# Antibody Fv edits against an Actinoplanes YbaB/EbfC family protein

## Starting design

The starting design is an antibody Fv, with a heavy chain (HC) and a light chain (LC), posed against a YbaB/EbfC DNA-binding family protein from Actinoplanes. Residues are numbered sequentially along each chain.

Target sequence: MRENVTKLPRIRVDDVVAALGPDLRPGADQVGVDDAGLVRVRVTAGGGVSAVEIAGRFAGVDALAAAILGAYRQALLKRMAARLVGGAGPDPAPPRDDAPGLTDERWLDWVRDALDRADRQLTAMGRARPAAEEITGPDRFVRVRVAGGVVTDVFIDAPRAAERSPDAVAADARSALDQAAHT

Starting design, HC then LC: VH: EVQLVESGGGLVQPGGSLRLSCAASGFTPSTDSIHWVRQAPGKGLEWVAYISPSFDDESYADSVKGRFTISADTSKNTAYLQMNSLRAEDTAVYYCARRGIVVDSDSDSEEDEPDFYWGQGTLVTVSS VL: DIQMTQSPSSLSASVGDRVTITCRASQSKFFGFAWYQQKPGKAPKLLIYSADELQSGVPSRFSGSRSGTDFTLTISSLQPEDFATYYCQQEGFYYLTFGQGTKVEIK

Predicted complex (target, then binder):
Amino acid sequence: MRENVTKLPRIRVDDVVAALGPDLRPGADQVGVDDAGLVRVRVTAGGGVSAVEIAGRFAGVDALAAAILGAYRQALLKRMAARLVGGAGPDPAPPRDDAPGLTDERWLDWVRDALDRADRQLTAMGRARPAAEEITGPDRFVRVRVAGGVVTDVFIDAPRAAERSPDAVAADARSALDQAAHT
Amino acid sequence: EVQLVESGGGLVQPGGSLRLSCAASGFTPSTDSIHWVRQAPGKGLEWVAYISPSFDDESYADSVKGRFTISADTSKNTAYLQMNSLRAEDTAVYYCARRGIVVDSDSDSEEDEPDFYWGQGTLVTVSS
Amino acid sequence: DIQMTQSPSSLSASVGDRVTITCRASQSKFFGFAWYQQKPGKAPKLLIYSADELQSGVPSRFSGSRSGTDFTLTISSLQPEDFATYYCQQEGFYYLTFGQGTKVEIK
């Protein structure tokens, strides 16, 4: 019996806030990790993808693709959280009259609320499919689908990837995701 | 043909230093992540160090932190392990290893690529 | 660092026996987990990855399972060629943590 790499469960906002802590900086790179801890993705403050690393072996391309997408979405959620804490995001500013006197718990509650809204919005945008674009990495290992400004899917070419090192596939994924971030 | 070749092992006295090399050939792309793993005589496998050029980071086992330094020269496809302040317990065969493939084939072929490519190893003996 | 505690350190068994080797990870966040077989003078050979996925070309008598931080390698019917040392290994980004090894001797 094979254990399928399941789709990334919904990211719990409390877990992200605990991981980010008081060192949230909107200008810092953010690293996302898939549920299995086998893929990491680094997203810059500008939203581009600066690195991808694959540190495990996968039963098939669908499992690897899901892990890459999961790590990427976690990095994006961390980036959104960092921007919200720094006041750079599109969401409303924190409640008035709370800035100097706001406790860490009130700030954390506000951040959790904003991250819950962002996560639901990303999920909803991914389900809307009016038009989709596909972006292919330069080595043709990885394709990403973008719909409504959101990466909705990652696809990996099974024949090409089956004979390639993790670093080769990771470099192609980095490029495809980075291109998707700049469309 | 992919190949990893370790070199630089030998006999060294306690407190001495030694630099190991791991030359990689036949990999595409040439940029790689490399592990060093050691095995003391009659003992198990012990991970030593890792370097990732793509994430620009490295890591070390607690037993070697502060004494060993991993580095890479990507233009030469070579990783290095600088070992300082050597102790008798550092006596081991040192292997370098690089992951070979990321996704299993659906076939049951006996010719599947290995999960890791391992070198042949280089012996380091730390003895008075 | 992450600790992998493997047991037993050695065992003796007869051909046909069911053999079970366990490994415990010091932290609960690890999901990528592998089992390796090493015969004397040879490099380690991957048996199981992702805790329970059988590597291509490995006999079906080998299986892996997970319960929380406890990982188990099972050989359902030991064969003479299974005389070897077995290692659990945590898969991760920038480290490979091995268990201490289990030497399986065939009586």

In the modelled complex, HC does most of the work. In CDR-H2, F55 lies against the target strand residues R40, V41, R42, A51, V52 and E53, and D57 forms a salt bridge with target R40. In CDR-H3, R99 hydrogen-bonds to the backbone of target A55, V102 and V103 cover target I54, V61, L64 and P166, and D104 and D115 both pair with target R57. LC adds F93, which packs around target L38 and V39, while Y49 and Q55 meet target R57.

Every structure here is modelled, and every stated effect on binding comes from a computed score of the interface, not from an experiment. The template is the best design so far, and each mutant is compared with it.

## HC V102Y/HC E113D/LC F93L

HC V102Y/HC E113D/LC F93L is evaluated for its effect on binding to the target, and the predicted call is strongly unfavorable. The template is unchanged. In it, HC V102 (CDR-H3) packs on target I54 and P166, LC F93 (CDR-L3) fills a patch from target V33 to A55, and HC E113 (CDR-H3) only grazes target R57. The mutant has no reliable pose, so its new contacts cannot be read. Tyrosine is much larger than valine and may not fit that space, though the three edits are not separated.

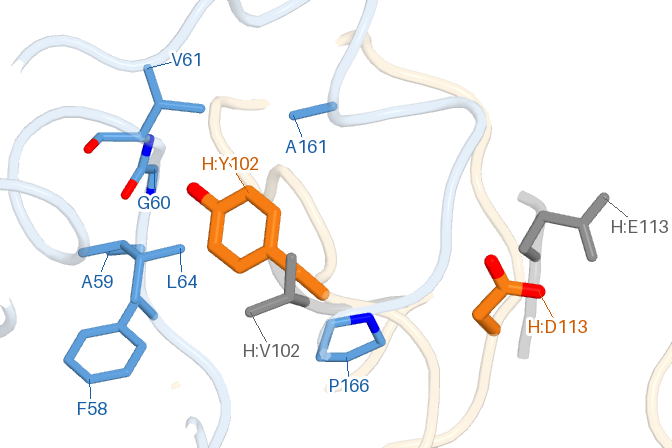
Close-up of HC V102Y and HC E113D, old side chains gray, new ones orange and target residues blue, including I-strand neighbors F58, G60, L64 and P166. These views use one predicted model apiece and draw its polar contacts as dashes; a bond that most other predictions lack is treated as absent in the text.

## HC D32E/HC F55M/LC Y94H

Following HC D32E/HC F55M/LC Y94H, this binder is predicted to bind the target far more weakly, and the template stands. HC F55 (CDR-H2) spreads over target residues R40 to R42 and A51 to E53. HC D32 (CDR-H1) lies near target D167 and LC Y94 (CDR-L3) near target R40, both with little contact. The mutant's pose is unresolved. Methionine is hydrophobic but lacks the aromatic ring, which may cost the broad packing at position 55.

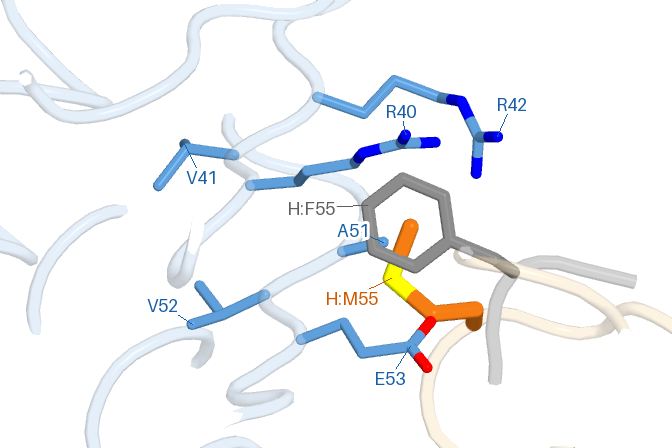
Close-up of HC F55M with target residues R40, V41, R42, A51, V52 and E53.

## HC S54D/HC I101W/LC E53W

With HC S54D/HC I101W/LC E53W in place, the binder appears, by prediction, to underperform the template by a wide margin. Nothing is carried forward. HC S54 (CDR-H2) sits lightly beside target R42, A51 and V52, HC I101 (CDR-H3) brushes target R57, A162, R164 and P166, and LC E53 (CDR-L2) has no lasting contact. No dependable arrangement emerges for the mutant. The bulk of tryptophan at HC 101 may be hard to accommodate, but the other edits could contribute.

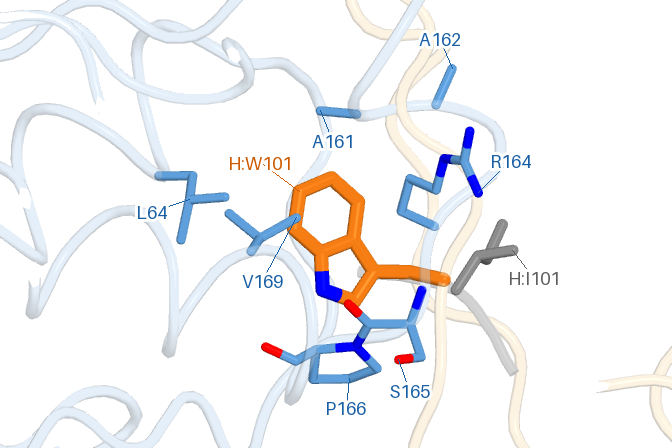
Close-up of HC I101W, laid onto the template's pose, with target residues including A162, R164, S165 and P166.

## HC S52T/LC D52S/LC G92N

Against the target, the HC S52T/LC D52S/LC G92N mutant is predicted to perform far worse than the template, which is kept. HC S52 (CDR-H2) lightly touches target E53, LC G92 (CDR-L3) skims target G37 and A55, and LC D52 (CDR-L2) makes no stable contact. The mutant's placement is too uncertain to interpret. Contacts this slight do not explain so large a drop.

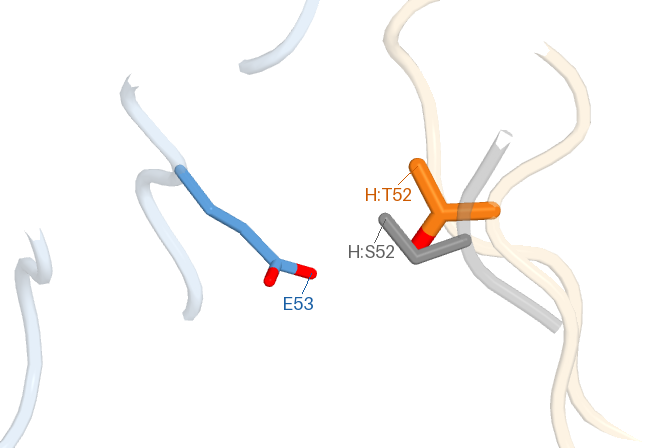
Close-up of HC S52T, laid onto the template's pose, with target residue E53.

## HC R98S/HC G100H/LC Y94D

HC R98S/HC G100H/LC Y94D is evaluated for its effect on binding to the target, and the predicted call is unfavorable, leaving the template as it was. All three positions sit at the margin of the interface: HC R98 and G100 (CDR-H3) near target D167 and P166, and LC Y94 (CDR-L3) near target R40. The mutant's contacts are not resolved. Serine removes a positive charge close to the acidic target D167, which may be part of the loss.

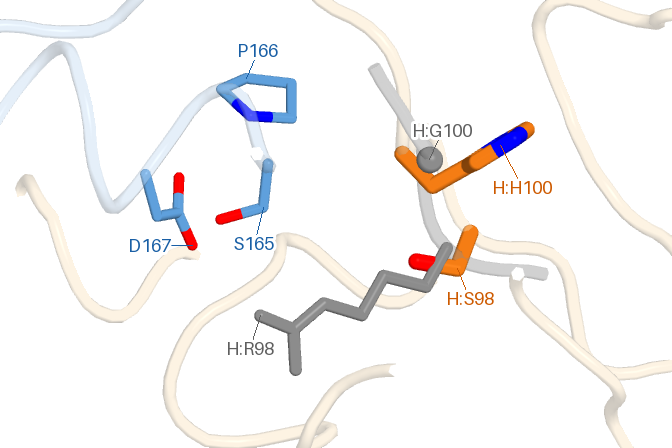
Close-up of HC G100H and HC R98S with target residues S165, P166 and D167.

## HC F55D/HC D104M/LC E53W

Following HC F55D/HC D104M/LC E53W, this binder is predicted to bind the target far more weakly. The template does not change. HC F55 provides the broad CDR-H2 packing, HC D104 (CDR-H3) forms a salt bridge with target R57, and LC E53 (CDR-L2) has no steady partner. The mutant yields no trustworthy pose. The edits remove a large hydrophobic ring and an acid facing an arginine, and either loss may matter.

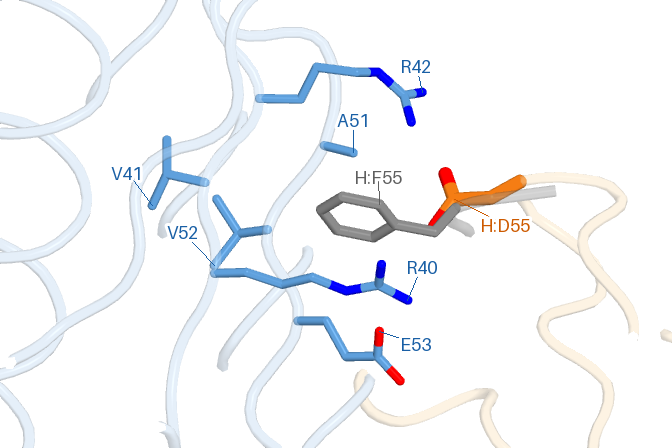
Close-up of HC F55D, laid onto the template's pose, with target residues R40, V41, R42, A51, V52 and E53.

## HC D57Q/HC R98Y/LC F31Y

With HC D57Q/HC R98Y/LC F31Y in place, the binder appears, by prediction, to underperform the template by a wide margin, so the template is retained. HC D57 (CDR-H2) holds a salt bridge with target R40, HC R98 (CDR-H3) passes near target D167, and LC F31 (CDR-L1) lies lightly by target D35 and A36. The mutant's interface cannot be read with confidence. Glutamine is polar but uncharged, so it cannot keep the salt bridge, a plausible contribution to the fall.

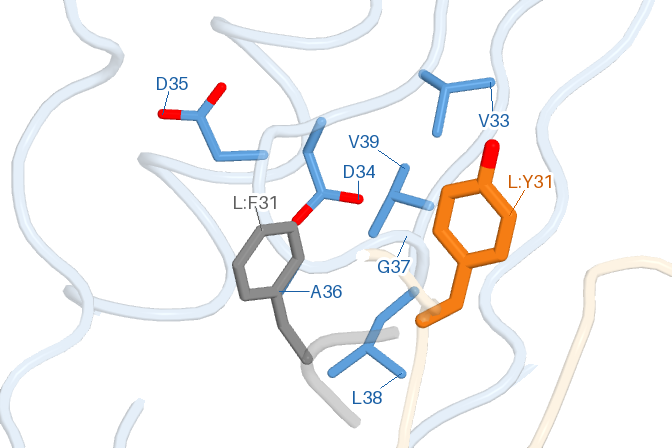
Close-up of LC F31Y, laid onto the template's pose, with target residues including D35, A36, G37 and L38.

## HC Y50H/HC D57Y/HC P114S

Against the target, the HC Y50H/HC D57Y/HC P114S mutant is predicted to perform far worse than the template, and none of its edits is kept. HC D57 again supplies the charge opposite target R40. HC Y50 (CDR-H2) has no settled target contact in this template, and HC P114 (CDR-H3) only skirts target R57. The mutant's pose stays undefined. Tyrosine at HC 57 lacks the negative charge, which may explain part of the result.

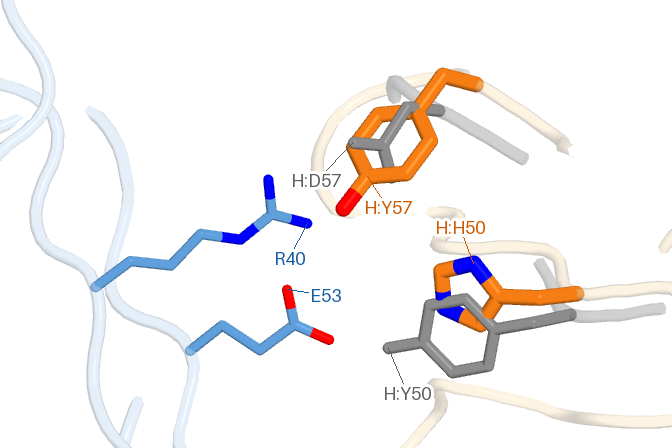
Close-up of HC D57Y and HC Y50H, laid onto the template's pose, with target residues R40 and E53.

## HC D57P/LC D52N/LC E91D

HC D57P/LC D52N/LC E91D is evaluated for its effect on binding to the target, and the predicted call is strongly unfavorable. The template remains in place. HC D57 loses its acid, LC D52 (CDR-L2) has no steady contact to lose, and LC E91 (CDR-L3) merely nears target L38. No credible pose is available for the mutant. Proline cannot form a salt bridge with target R40, the likeliest cost visible in the old contacts.

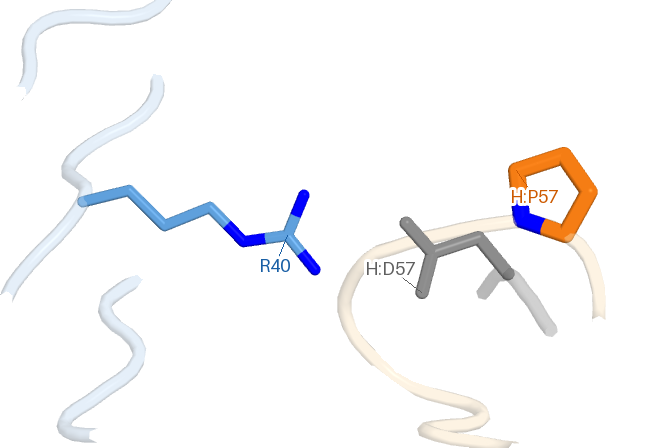
Close-up of HC D57P, laid onto the template's pose, with target residue R40.

## HC D32N/HC D112L/LC F30N

Following HC D32N/HC D112L/LC F30N, this binder is predicted to bind the target more strongly, and all three edits enter the template. HC D32 (CDR-H1) barely meets target D167, whereas N32 packs on it and hydrogen-bonds with its backbone. HC L112 (CDR-H3) and LC N30 (CDR-L1), like the residues they replace, have no steady target contact here. Elsewhere, HC I101, V103 and S105 gain contacts with target E163. Swapping an acid for a neutral side chain probably eases repulsion with D167, though the gain belongs to the set.

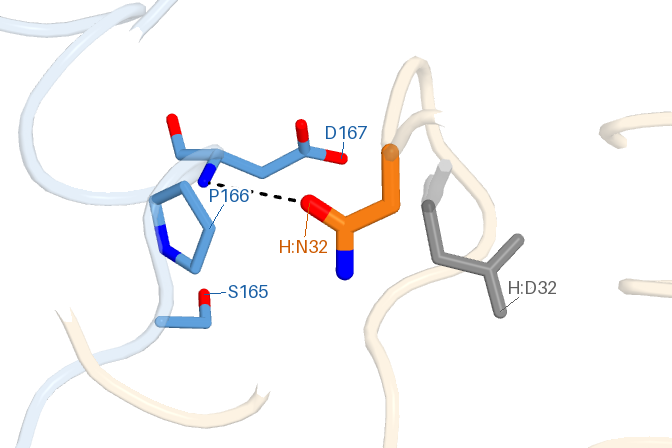
Close-up of HC D32N with target residues S165, P166 and D167.

## HC D57E/HC E113N/LC F31N

With HC D57E/HC E113N/LC F31N in place, the binder appears, by prediction, to underperform the template, which is left alone. HC E57 keeps the salt bridge with target R40. HC N113 (CDR-H3) still only grazes target R57, and LC N31 (CDR-L1) trades ring packing on target A36 for a backbone hydrogen bond. Elsewhere, HC D104 loses its salt bridge with target R57 and HC T31 its hydrogen bond to target D167. The lost charge pairing may account for the decline, but no single edit can be blamed.

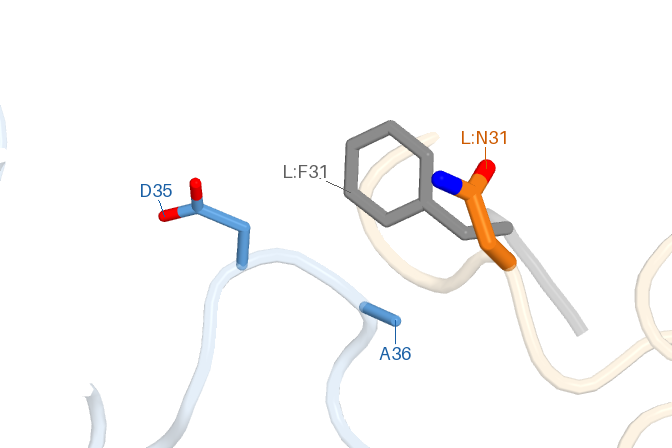
Close-up of LC F31N with target residues D35 and A36.

## HC Y50G/HC D115Q/LC Q55V

Against the target, the HC Y50G/HC D115Q/LC Q55V mutant is predicted to perform far worse than the template, so the edits are dropped. In the current template, HC Y50 (CDR-H2) hydrogen-bonds to target R40 and E53, HC D115 (CDR-H3) forms a salt bridge with target R57, and LC Q55 (CDR-L2) hydrogen-bonds to that same arginine. The mutant settles into no clear pose. Each edit takes away a polar or charged group, and their combined loss plausibly hurts.

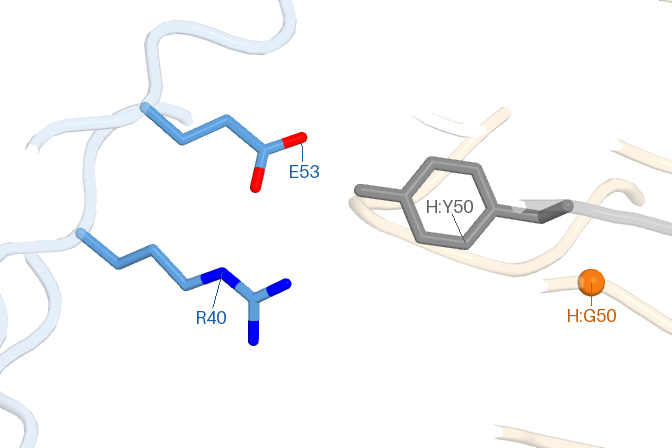
Close-up of HC Y50G with target residues R40 and E53.

## HC R99Y/HC P114I/LC Y94P

HC R99Y/HC P114I/LC Y94P is evaluated for its effect on binding to the target, and the predicted call is favorable. All three edits join the template. HC Y99 (CDR-H3) keeps the hydrogen bond to the backbone of target A55 and the packing on A55 and G56, but gives up P166. HC P114 only brushes target R57, while I114 packs on target F58, L64 and P166 and pairs with F58 through the backbone. LC P94 (CDR-L3) loses a faint contact with target R40. The pose shifts, with some hydrogen bonds lost elsewhere. Added hydrophobic packing by isoleucine may help, but the edits are not isolated.

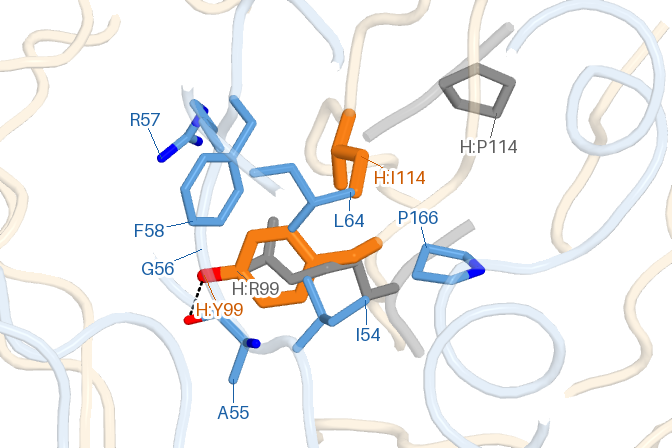
Close-up of HC R99Y and HC P114I with target residues including A55, G56, F58, L64 and P166.

## HC N32T/HC Y99F/HC E110P

Following HC N32T/HC Y99F/HC E110P, this binder is predicted to bind the target more weakly, and the template is not updated. HC T32 (CDR-H1) gains hydrogen bonds and packing at target D167. HC F99 (CDR-H3) keeps its packing on target A55 and G56 but loses the hydrogen bond to the A55 backbone, and HC P110 (CDR-H3) loses a faint touch on target A158 and P159. Phenylalanine lacks tyrosine's hydroxyl, which may outweigh the gains at position 32.

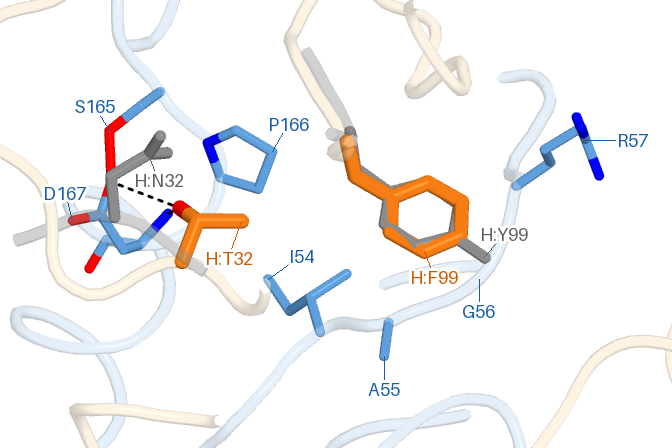
Close-up of HC Y99F and HC N32T with target residues including A55, G56, P166 and D167.

## HC D57E/HC E110Q/HC E113N

With HC D57E/HC E110Q/HC E113N in place, the binder appears, by prediction, to match the template, which stays as it is. HC E57 preserves the salt bridge with target R40. HC Q110 still lightly touches target A158, and HC N113 gains a hydrogen bond to the backbone of target G60, while HC I101 loses its packing on target A162. Aspartate and glutamate carry the same charge, consistent with the small net effect.

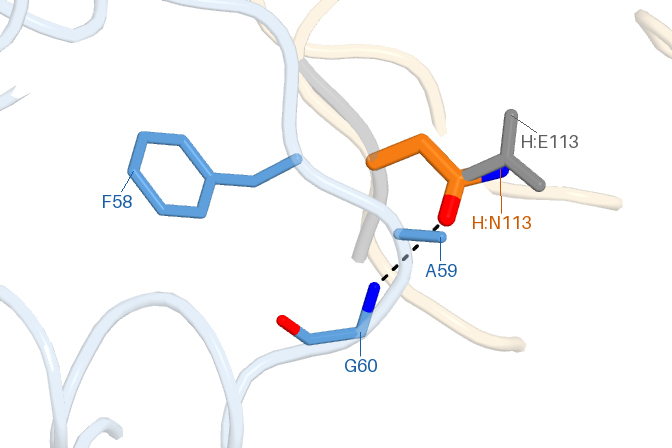
Close-up of HC E113N with target residues F58, A59 and G60.

## HC F55R/HC E110S/HC F116W

Against the target, the HC F55R/HC E110S/HC F116W mutant is predicted to perform far worse than the template, and nothing is carried forward. HC F55 packs across target V31, R40 to R42 and A51 to E53, HC F116 (CDR-H3) packs on target R57, and HC E110 lightly meets target A158 and P159. The mutant's binding mode is indeterminate. Arginine at HC 55 puts a positive charge near target R40 and R42, where repulsion is likely.

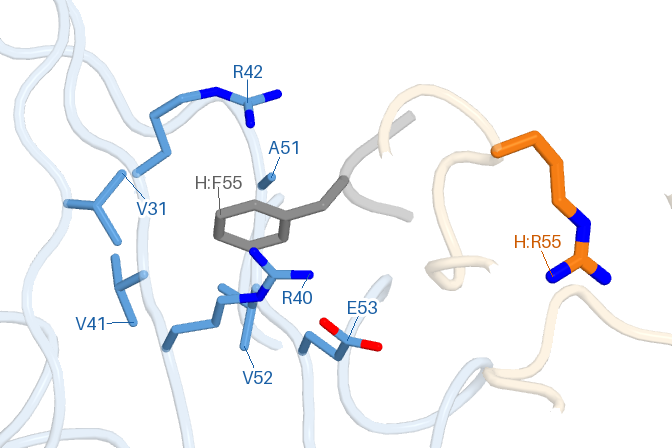
Close-up of HC F55R, laid onto the template's pose, with target residues including R40, V41, R42, V52 and E53.

## Final design

The overall best design carries HC D32N/HC D112L/HC R99Y/HC P114I/LC F30N/LC Y94P. It is predicted to bind far better than the starting design, with moderate confidence in its modelled interface.

Final design, HC then LC: VH: EVQLVESGGGLVQPGGSLRLSCAASGFTPSTNSIHWVRQAPGKGLEWVAYISPSFDDESYADSVKGRFTISADTSKNTAYLQMNSLRAEDTAVYYCARYGIVVDSDSDSEELEIDFYWGQGTLVTVSS VL: DIQMTQSPSSLSASVGDRVTITCRASQSKNFGFAWYQQKPGKAPKLLIYSADELQSGVPSRFSGSRSGTDFTLTISSLQPEDFATYYCQQEGFPYLTFGQGTKVEIK

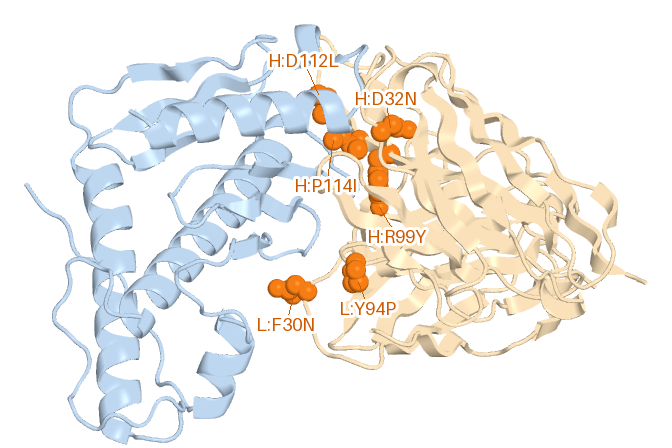
The whole final complex, target pale blue and binder pale orange, with the side chains that differ from the start as orange spheres.

## What this target wants from a binder

The predictions favor a large aromatic at HC 55, over the strand residues around target V41 and V52. Methionine, aspartate and arginine there all accompany large losses, though never alone. HC 57 favors an acid facing target R40: glutamate keeps the salt bridge and appears in one neutral mutant, while glutamine, tyrosine and proline each fall with their companions.

HC 99 favors tyrosine, which combines packing on target A55 and G56 with a hydrogen bond to the A55 backbone. HC 114 favors a hydrophobic side chain such as isoleucine against target F58, L64 and P166. In the final model, HC L112 also packs on target V61, A158 and A161, and HC I101 covers the stretch from A161 to P166. At HC 32, near the acidic target D167, neutral asparagine arrives with a gain; threonine makes more contacts there, yet its mutant is weaker.

Target R57 suits aromatic and acidic neighbors, met in the final model by HC F116, LC Y49 and LC E91. LC F93 is best left aromatic, although only leucine is tried, and in company.

What to avoid, on these predictions, is removing the acid at HC 57, placing charge at HC 55, or stripping polar partners from target R40 and R57. Because every mutant combines edits, these remain leanings, not isolated effects.